# Recognition of azo2183 by a helical minibinder

The target is the nucleotide-binding protein azo2183 from Azoarcus sp., or possibly one domain of it, and the binder is a 63-residue miniprotein. Every structure and binding outcome described here is computed, not measured.

Target sequence: MPSFDITSEVDEPSLRNSVDVANSKIAGRHDFKGTSANVELKEKLMTLYGDSDFQLDQMKAILLPEMTKKKVDVRCLEYGDVQKVSGNKVKQEVKVRVGVDQDLAKKIVKLLKDSKLKVQAAIQGDAVRVSGAKRDVLQEAIALVKKQITDFPLQFGNFRD

Starting design: QSSFFFREDGSFSRDELRTQIIAMMVILLRMIRRGSYNNEEERELIREEIEVIIELLQELAEQ

The predicted pose of the binder on its target:
């Protein structure tokens, strides 16, 4: 039976490289000299430190293009609120979302069930497997998910006949 | 086994390219709105953003 998987993968070395290059650029720029500007990445949590929310925006203008150059989809980032810290400085926590979490997986399964497309969708860990008798219908399922889920990076792969 | 719909070599699909281009344009717009072009380093960052957008648009045109 034809099938495919819906996944959300982040290449961790590429993400690390993007952060390292961004920090190197930040450290080398005159307009950041003497500031708290720095991107910290621990596992799946980035913390952006800066002197102002304006500076955090400048840092994102360095970081996000580096991620894009390394083919890391910037939609994986979930931005927290900007928080004040000591010395009138700021920080912003940015979660790196990896995998299709349970809530999103349930949303995708329900979306496909409600669509009346002749497909079956099953949650498999941090992915969703979609199967059906015809490739045309699987393509319609992909198109529907892409249309409805626009704020999170999804990959469609592991195609089987 | 089958790579019928598989994206090749870690490249962005057409839909992914569209979203990355929009994201980079939003960054550029925010830089301009906040006046982030008052020194050479800021202007260089704008140039780098433009180059990334151009590369993404060229990649999209090839697909």
């Amino acid at each position: 039976m034809p099938s495919f998987d819906i996944t959300s993968e982040v290449d961790e070395p590429s993400l690390r490289n993007s952060v390292d290059v961004a920090n190197s650029k930040i450290a080398g720029r005159h307009d950041f000299k003497g500031t708290s500007a720095n991107v910290e990445l621990k596992e799946k949590l980035m913390t952006l430190y800066g002197d102002s929310d304006f500076q955090l925006d400048q840092m994102k203008a360095i970081l996000l293009p580096e991620m894009t150059k390394k083919k890391v989809d910037v939609r994986c980032l979930e931005y927290g609120d900007v928080q004040k810290v000591s010395g009138n400085k700021v920080k912003q926590e940015v979660k790196v979302r990896v995998g299709v979490d349970q809530d999103l997986a349930k949303k995708i399964v329900k979306l496909l069930k409600d669509s009346k497309l002749k497909v079956q969708a099953a949650i498999q860990g941090d992915a969703v497997r979609v199967s059906g008798a015809k490739r045309d219908v699987l393509q319609e399922a992909i198109a529907l998910v892409k249309k409805q889920i626009t704020d999170f990076p999804l990959q469609f792969g592991n195609f089987r006949d | 086994q089958s790579s019928f719909f598989f994206r090749e070599d870690g490249s962005f699909s057409r839909d992914e390219l569209r979203t990355q281009i929009i994201a980079m344009m939003v960054i550029l717009l925010r830089m301009i709105r906040r006046g982030s072009y008052n020194n050479e380093e800021e202007r260089e960052l704008i140039r780098e953003e433009i180059e990334v957008i151009i590369e993404l648009l060229q990649e999209l045109a090839e697909q």

The binder lays two helices across a largely helical face of the target. On the first helix, M24, I27 and M31 cover the target's A61, L64, P65 and T68. Binder Q20 hydrogen-bonds to target T68, D73 and the backbone of V74, while binder R34 lies against target F54 and pairs with D57.

On the second helix, L45 rests on target R29, A61 and I62, and E48 forms salt bridges with target K25 and R29. The binder's N-terminal loop supplies F12, which sits among target T68, K71, V72 and D73, and F5, which reaches target Q139 and F159.

Each mutant is built on the running best, initially this design, and compared with it.

## G10E/E48Q

With G10E/E48Q, predicted affinity for the target worsens. Binder G10 only grazes target K71, and glutamate there finds no stable partner. Glutamine at 48 keeps the size of glutamate but drops its charge, and the salt bridges to target K25 and R29 disappear. Binder M24 also loses target T68. The cost could come from either mutation, since replacing a loop glycine also restricts the backbone. Neither is kept.

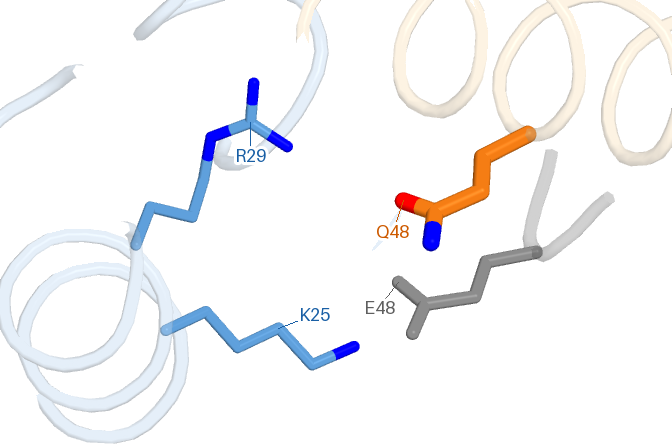
E48Q near target K25 and R29, with the old side chain gray, the new one orange and target residues blue. Throughout, dashed lines are the polar contacts of just the one model drawn; the text counts only contacts that most of the models share.

## F5N/E48D

The F5N/E48D mutant, modelled in complex with the target, is seemingly no different as a binder. Asparagine gives up the packing of binder F5 on target Q139 and F159. The shorter aspartate at 48 still pairs with target R29, though no longer with K25. Both lost contacts appear dispensable, and the starting design stays in place.

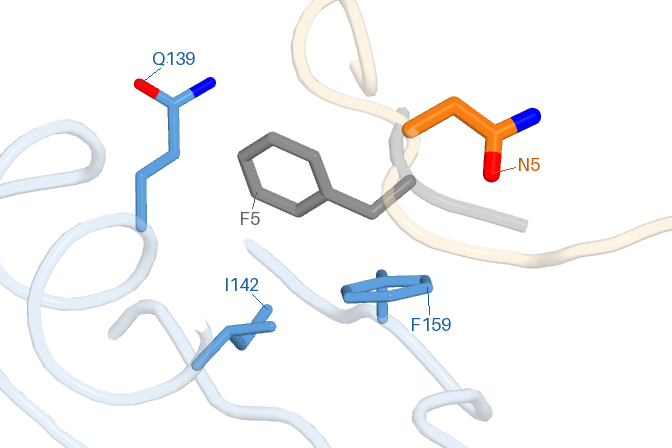
F5N with target Q139, I142 and F159.

## F12M/R34L

The predicted effect of F12M/R34L is unfavorable for binding, and the mutant has no reliable pose. Methionine replaces the flat ring that lies against target T68 and K71 through D73 with a flexible chain. Leucine at binder position 34 cannot reproduce the salt bridge to target D57. Opposite ends of the interface change together, so the loss cannot be assigned to one. Both mutations are dropped.

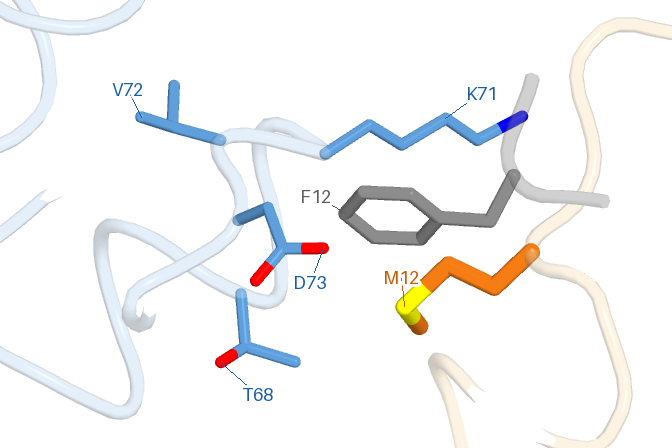
F12M with target T68, K71, V72 and D73.

## F5N/L45E/L56A

If we introduce F5N/L45E/L56A, the model shows much looser binding, without a convincing pose. F5N has already been tolerated, which points toward the binder's two leucines. L45E puts a charge against nonpolar target A61 and I62, probably at a desolvation cost that nearby R29 cannot repay. L56A shortens the side chain that meets target T68. The mutant is set aside.

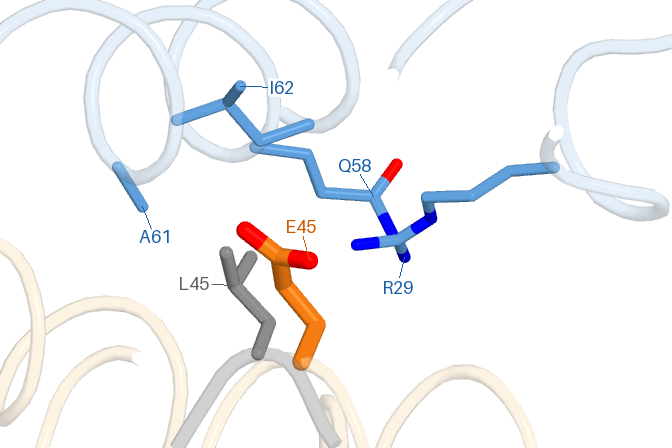
L45E with target R29, Q58, A61 and I62.

## F12D/E48V/V52L

Predicted affinity falls steeply with F12D/E48V/V52L, and the binder's placement becomes uncertain. Aspartate at 12 removes the ring and would bring a negative charge close to target D73. Valine at 48 cannot form salt bridges, and leucine adds bulk where binder V52 meets target K69. Any of these could contribute, and none is retained.

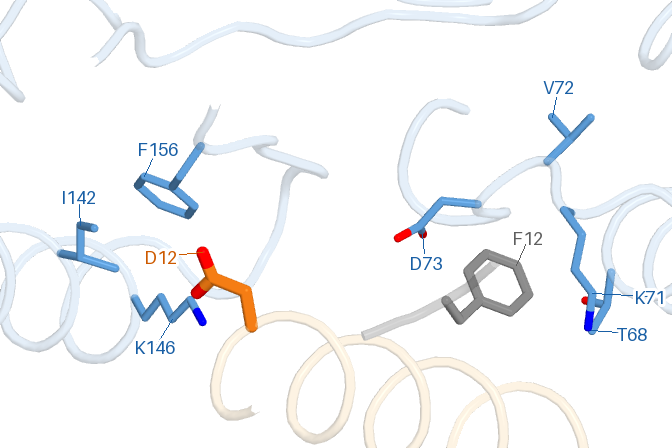
F12D laid onto the earlier design's pose, with target T68, K71, V72, D73, I142, K146 and F156.

## F12L/M24Y/I27F

Modelled with the target, F12L/M24Y/I27F appears to be a far weaker binder, with no dependable pose. Binder M24 and I27 ordinarily fit against the target helix bearing A61, L64 and P65. That surface may leave too little room for two rigid aromatic rings. The binder also loses the ring at 12, so crowding is only one possible cause. The starting design remains the running best.

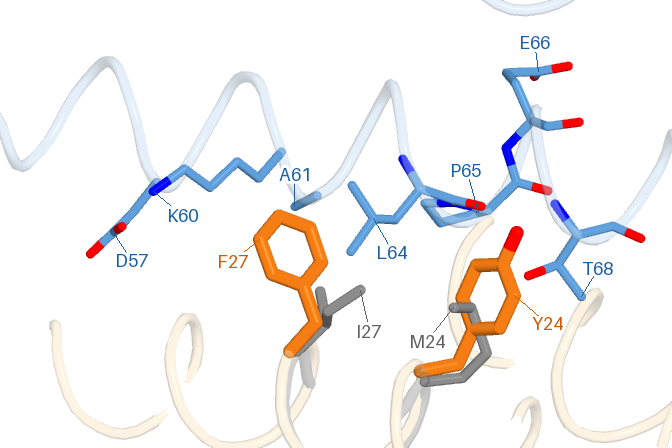
M24Y and I27F laid onto the earlier design's pose, with target D57, K60, A61, L64, P65, E66 and T68.

## S2Y/F6L/F12H

The computed effect of S2Y/F6L/F12H on binding is unfavorable. Binder S2 and F6 only brush the region around target F159; Y2 finds no lasting contact, and L6 merely skims target K71. Histidine at 12, although aromatic, is smaller and more polar than phenylalanine and holds none of its contacts.

The pose shifts, and binder Q20 loses its hydrogen bonds to target D73 and the V74 backbone. This suggests that F12 helps position the neighboring polar contacts. The mutations are discarded.

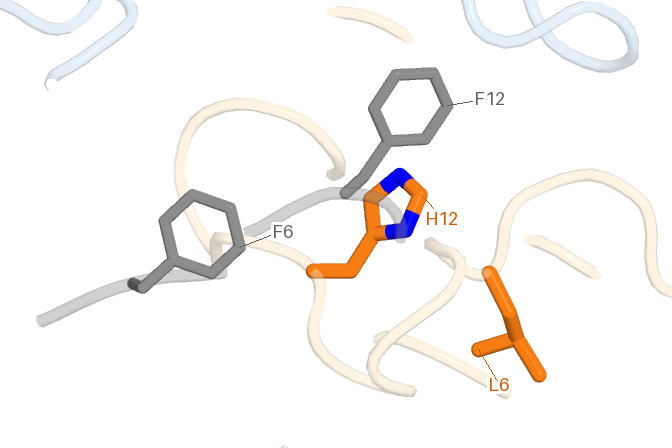
F12H and F6L, with the old binder laid onto the new pose and no target residue close enough to draw.

## F5I/F12S

Introducing F5I/F12S gives looser binding in the model. Neither new side chain stays in contact with the target. The binder again shifts, and its Q20 loses the same hydrogen bonds to target D73 and V74, while fresh packing near target Q58, K60 and A61 evidently fails to compensate. Since losing F5 was tolerated earlier, the small, polar serine at 12 is the likelier cause. Neither mutation is carried forward.

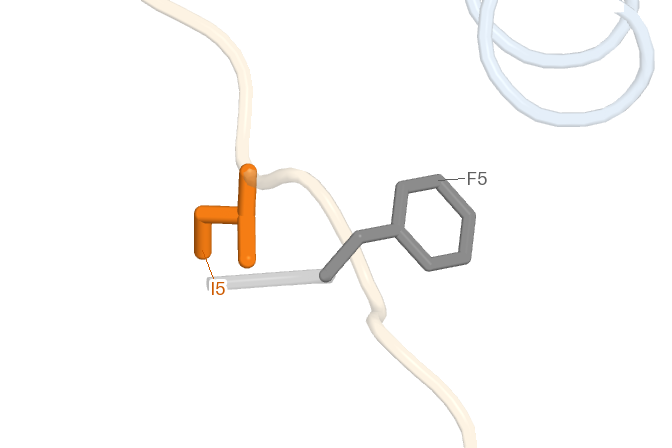
F5I, with the old binder laid onto the new pose and no target residue near enough to be shown.

## S2T/E41M

With S2T/E41M, predicted affinity is maintained. Threonine at 2 has no steady contact. Methionine at binder position 41 removes a negative charge near target D31 and packs against H30 and D31, but gives up a hydrogen bond to the backbone of target H30. These changes may offset each other. The hydrogen bond from the binder's own backbone to target R29 survives. The running best is unchanged.

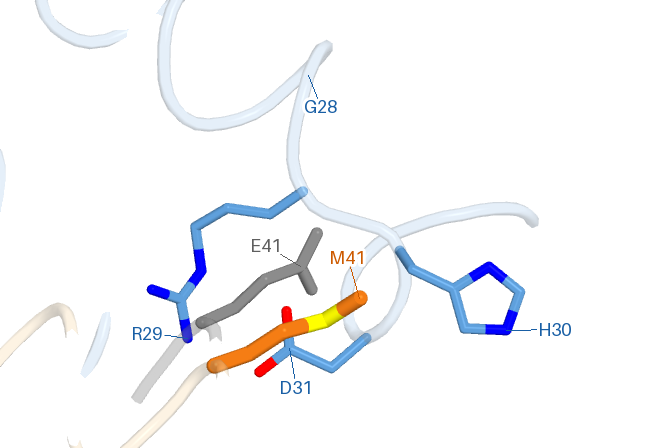
E41M with target G28, R29, H30 and D31.

## F5D/E48D

The modelled F5D/E48D mutant seems to bind about as well as the running best. Binder D5 trades aromatic packing for a salt bridge with target K146, and binder F4 settles on target I142. This time D48 has no stable partner. Unless the new loop contacts compensate, the salt bridges at 48 contribute little, which cautions against blaming them alone for the G10E/E48Q result. The mutant is not adopted.

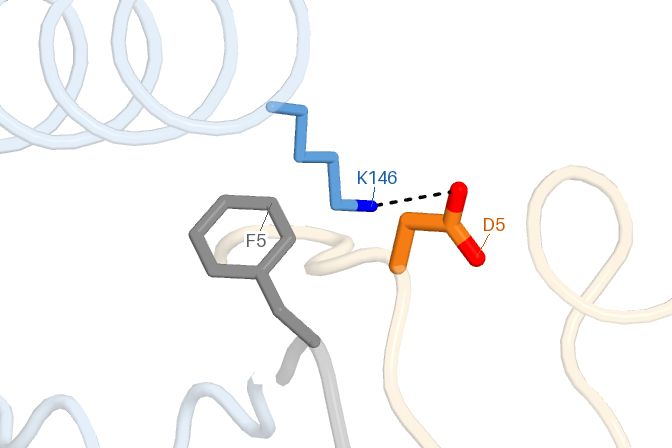
F5D with target K146, the old binder laid onto the new pose.

## F5W/I27M/M31I

F5W/I27M/M31I has an unfavorable predicted effect on binding. Tryptophan at 5 makes no lasting contact despite its size. Binder I31 packs on target A61, as methionine did. Binder M27 keeps A61 but exchanges target L64 for K60. Losing that hydrophobic partner is a plausible cause, though the three mutations are not separated. The starting design is retained.

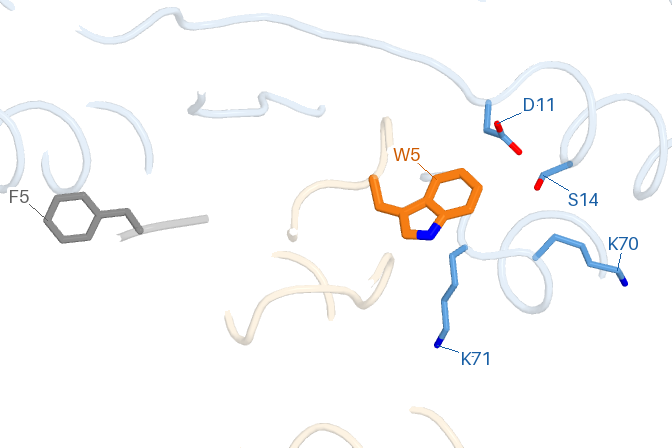
F5W with target D11, S14, K70 and K71, the old binder laid onto the new pose.

## M24I/L45F/L56K

If we introduce M24I/L45F/L56K, we see far looser predicted binding and no trustworthy pose. Isoleucine at 24 is shorter and more branched than the methionine spanning target L64, P65 and T68. Phenylalanine at 45 may crowd target A61 and I62, and lysine at 56 brings a charge to the packing on target T68. Preserving hydrophobicity at 24 and 45 may not suffice if the shape changes. All three are rejected.

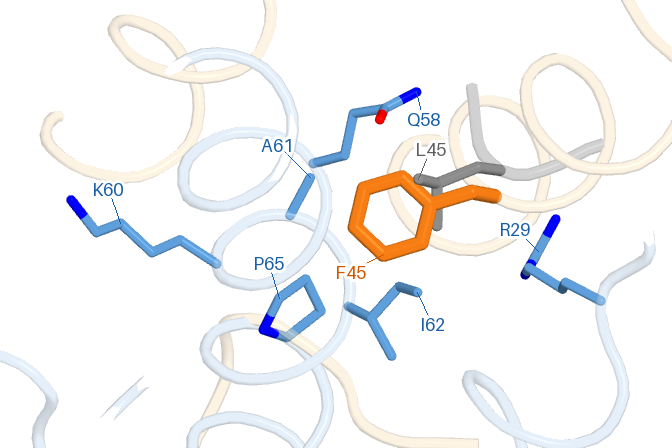
L45F laid onto the earlier design's pose, with target R29, Q58, K60, A61, I62 and P65.

## F4A/D15E/M31I

With F4A/D15E/M31I, predicted affinity improves. Binder F4 and D15 have only glancing contacts, and their replacements have no steady ones. Where binder M31 packs on target A61, I31 lightly touches F54, D57, Q58 and A61.

Its neighbors rearrange: binder I27 gains target K60, and binder R30 settles against target D57, though near the like charge of K60. Binder R34 loses its salt bridge to D57, and binder E42 its hydrogen bond to target Q58. These mixed changes do not clearly explain the gain, and M31I also appeared in a mutant predicted to be weaker. All three mutations enter the new running best.

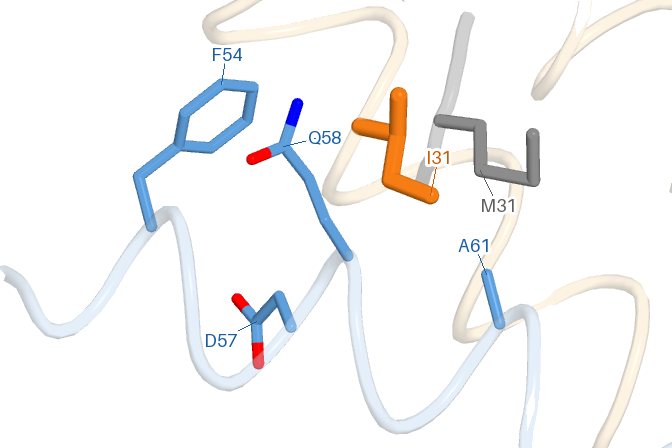
M31I with target F54, D57, Q58 and A61.

## I27Y/R30N

In the modelled complex, I27Y/R30N looks like a much weaker binder, and its pose is unresolved. In the running best, binder I27 packs on target K60 and A61, while binder R30 forms a salt bridge with target D57. Tyrosine may be too bulky for this spot, as phenylalanine may have been, and the short, neutral asparagine cannot replace the ion pair. Both are dropped.

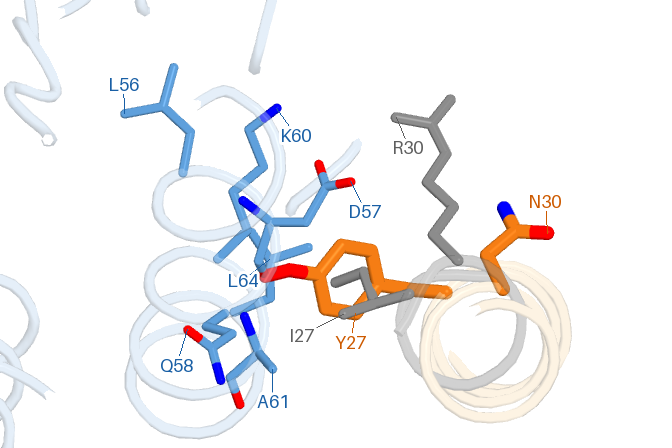
I27Y and R30N with target L56, D57, Q58, K60, A61 and L64.

## A23I/I31Q

The predicted effect of A23I/I31Q is neutral for binding. Binder I23 packs on target V74 and R75, where alanine only just reaches V74, and binder Q31 rests on target A61. The pose shifts: binder E41 gains hydrogen bonds to target H30, but binder F12 and Q20 lose their packing on target T68, and Q20 its bond to the V74 backbone. Gains and losses seem to cancel, and the running best stands.

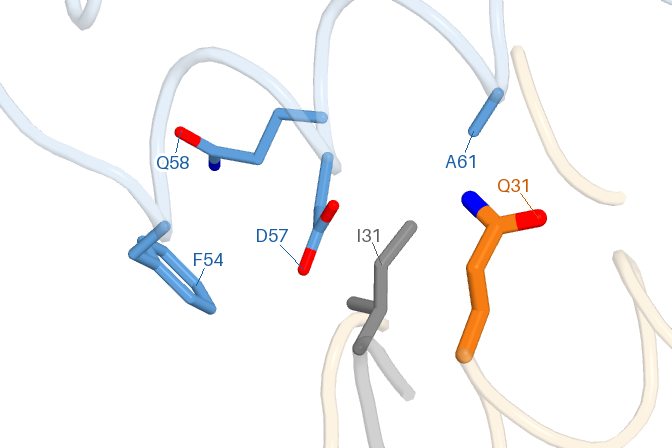
I31Q with target F54, D57, Q58 and A61.

## R34H/E41G

Introducing R34H/E41G gives tighter binding in the model. Binder H34 keeps the packing on target F54 but gives up the salt bridge that R34 makes with target D53 in the running best. Binder G41 no longer packs on target D31, yet retains the backbone hydrogen bond to target R29. Binder I31 now packs on F54 too, and binder R30 is no longer close to target K60.

Better coverage of F54 and less charge repulsion may explain the gain. Removing the acid at 41 brought no predicted benefit in S2T/E41M, however, and neither mutation is tested alone. Both join the running best.

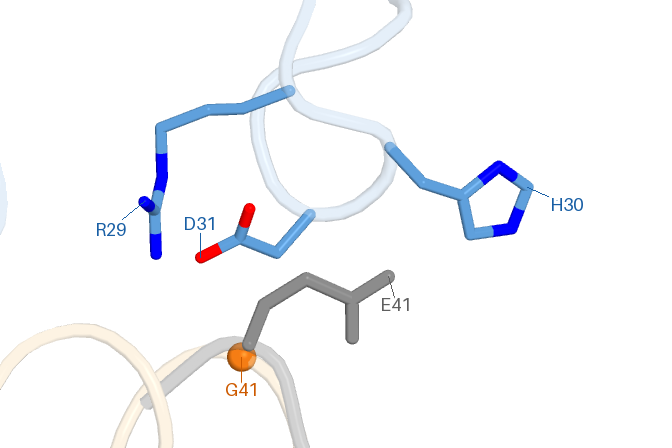
E41G with target R29, H30 and D31.

## S2N/E16T

With S2N/E16T, predicted affinity worsens. Binder N2 only skims target Q139 and F159. Threonine at 16 removes a negative charge near target D73, which might be expected to help, but it makes only faint contact with D73 and R75, and binder I27 loses target L64. Threonine's poorer fit to a helix could matter; the local contacts offer no clear explanation. Neither mutation is kept.

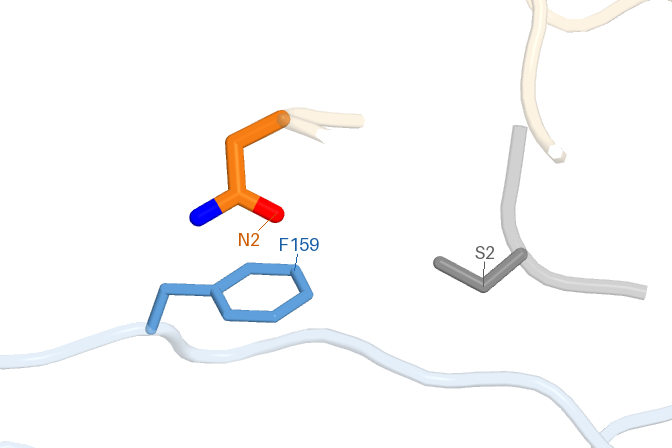
S2N with target F159, the old binder laid onto the new pose.

## What the target wants from a binder

The best design overall carries F4A/D15E/M31I/R34H/E41G. It is predicted to bind far better than the starting design, and its interface is modelled with confidence.

Final design: QSSAFFREDGSFSREELRTQIIAMMVILLRIIRHGSYNNEGERELIREEIEVIIELLQELAEQ

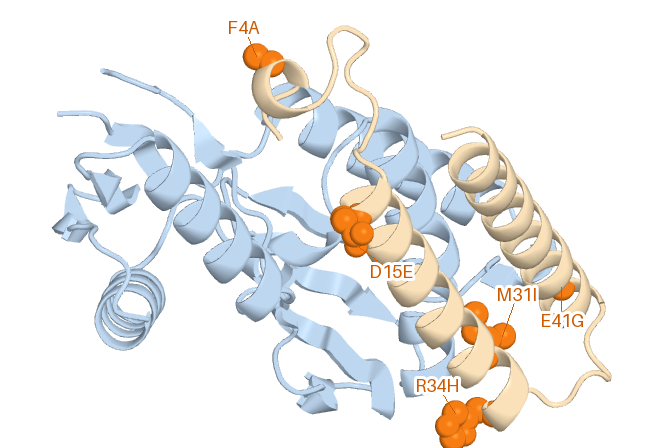
The whole final complex, with the target pale blue, the binder pale orange and side chains that differ from the start as orange spheres.

The predictions favor a closely fitted nonpolar center over target A61, I62, L64, P65 and T68, supplied by binder M24, I27, L45, V52 and L56. Mutants with aromatic rings at 24, 27 or 45, or charges at 45 or 56, all fare much worse, although each carries several mutations.

At one end, the models favor phenylalanine at binder position 12, against target T68, K71 and D73; every mutant replacing it is predicted to be weaker. Beside it, binder Q20 and T19 provide hydrogen bonds to target T68, D73, V74 and R75. At the other end, the favored arrangement places binder I31 and H34 on target F54 and pairs binder R30 with target D57. Binder position 41 reaches target R29 through its backbone, so glycine suffices.

Binder F5 and the salt bridges at 48 appear more negotiable, and removing an apparent repulsion, as at E16, is no assurance of a gain. Above all, the predictions favor keeping the ring at 12 and avoiding extra bulk or charge in the center of the interface.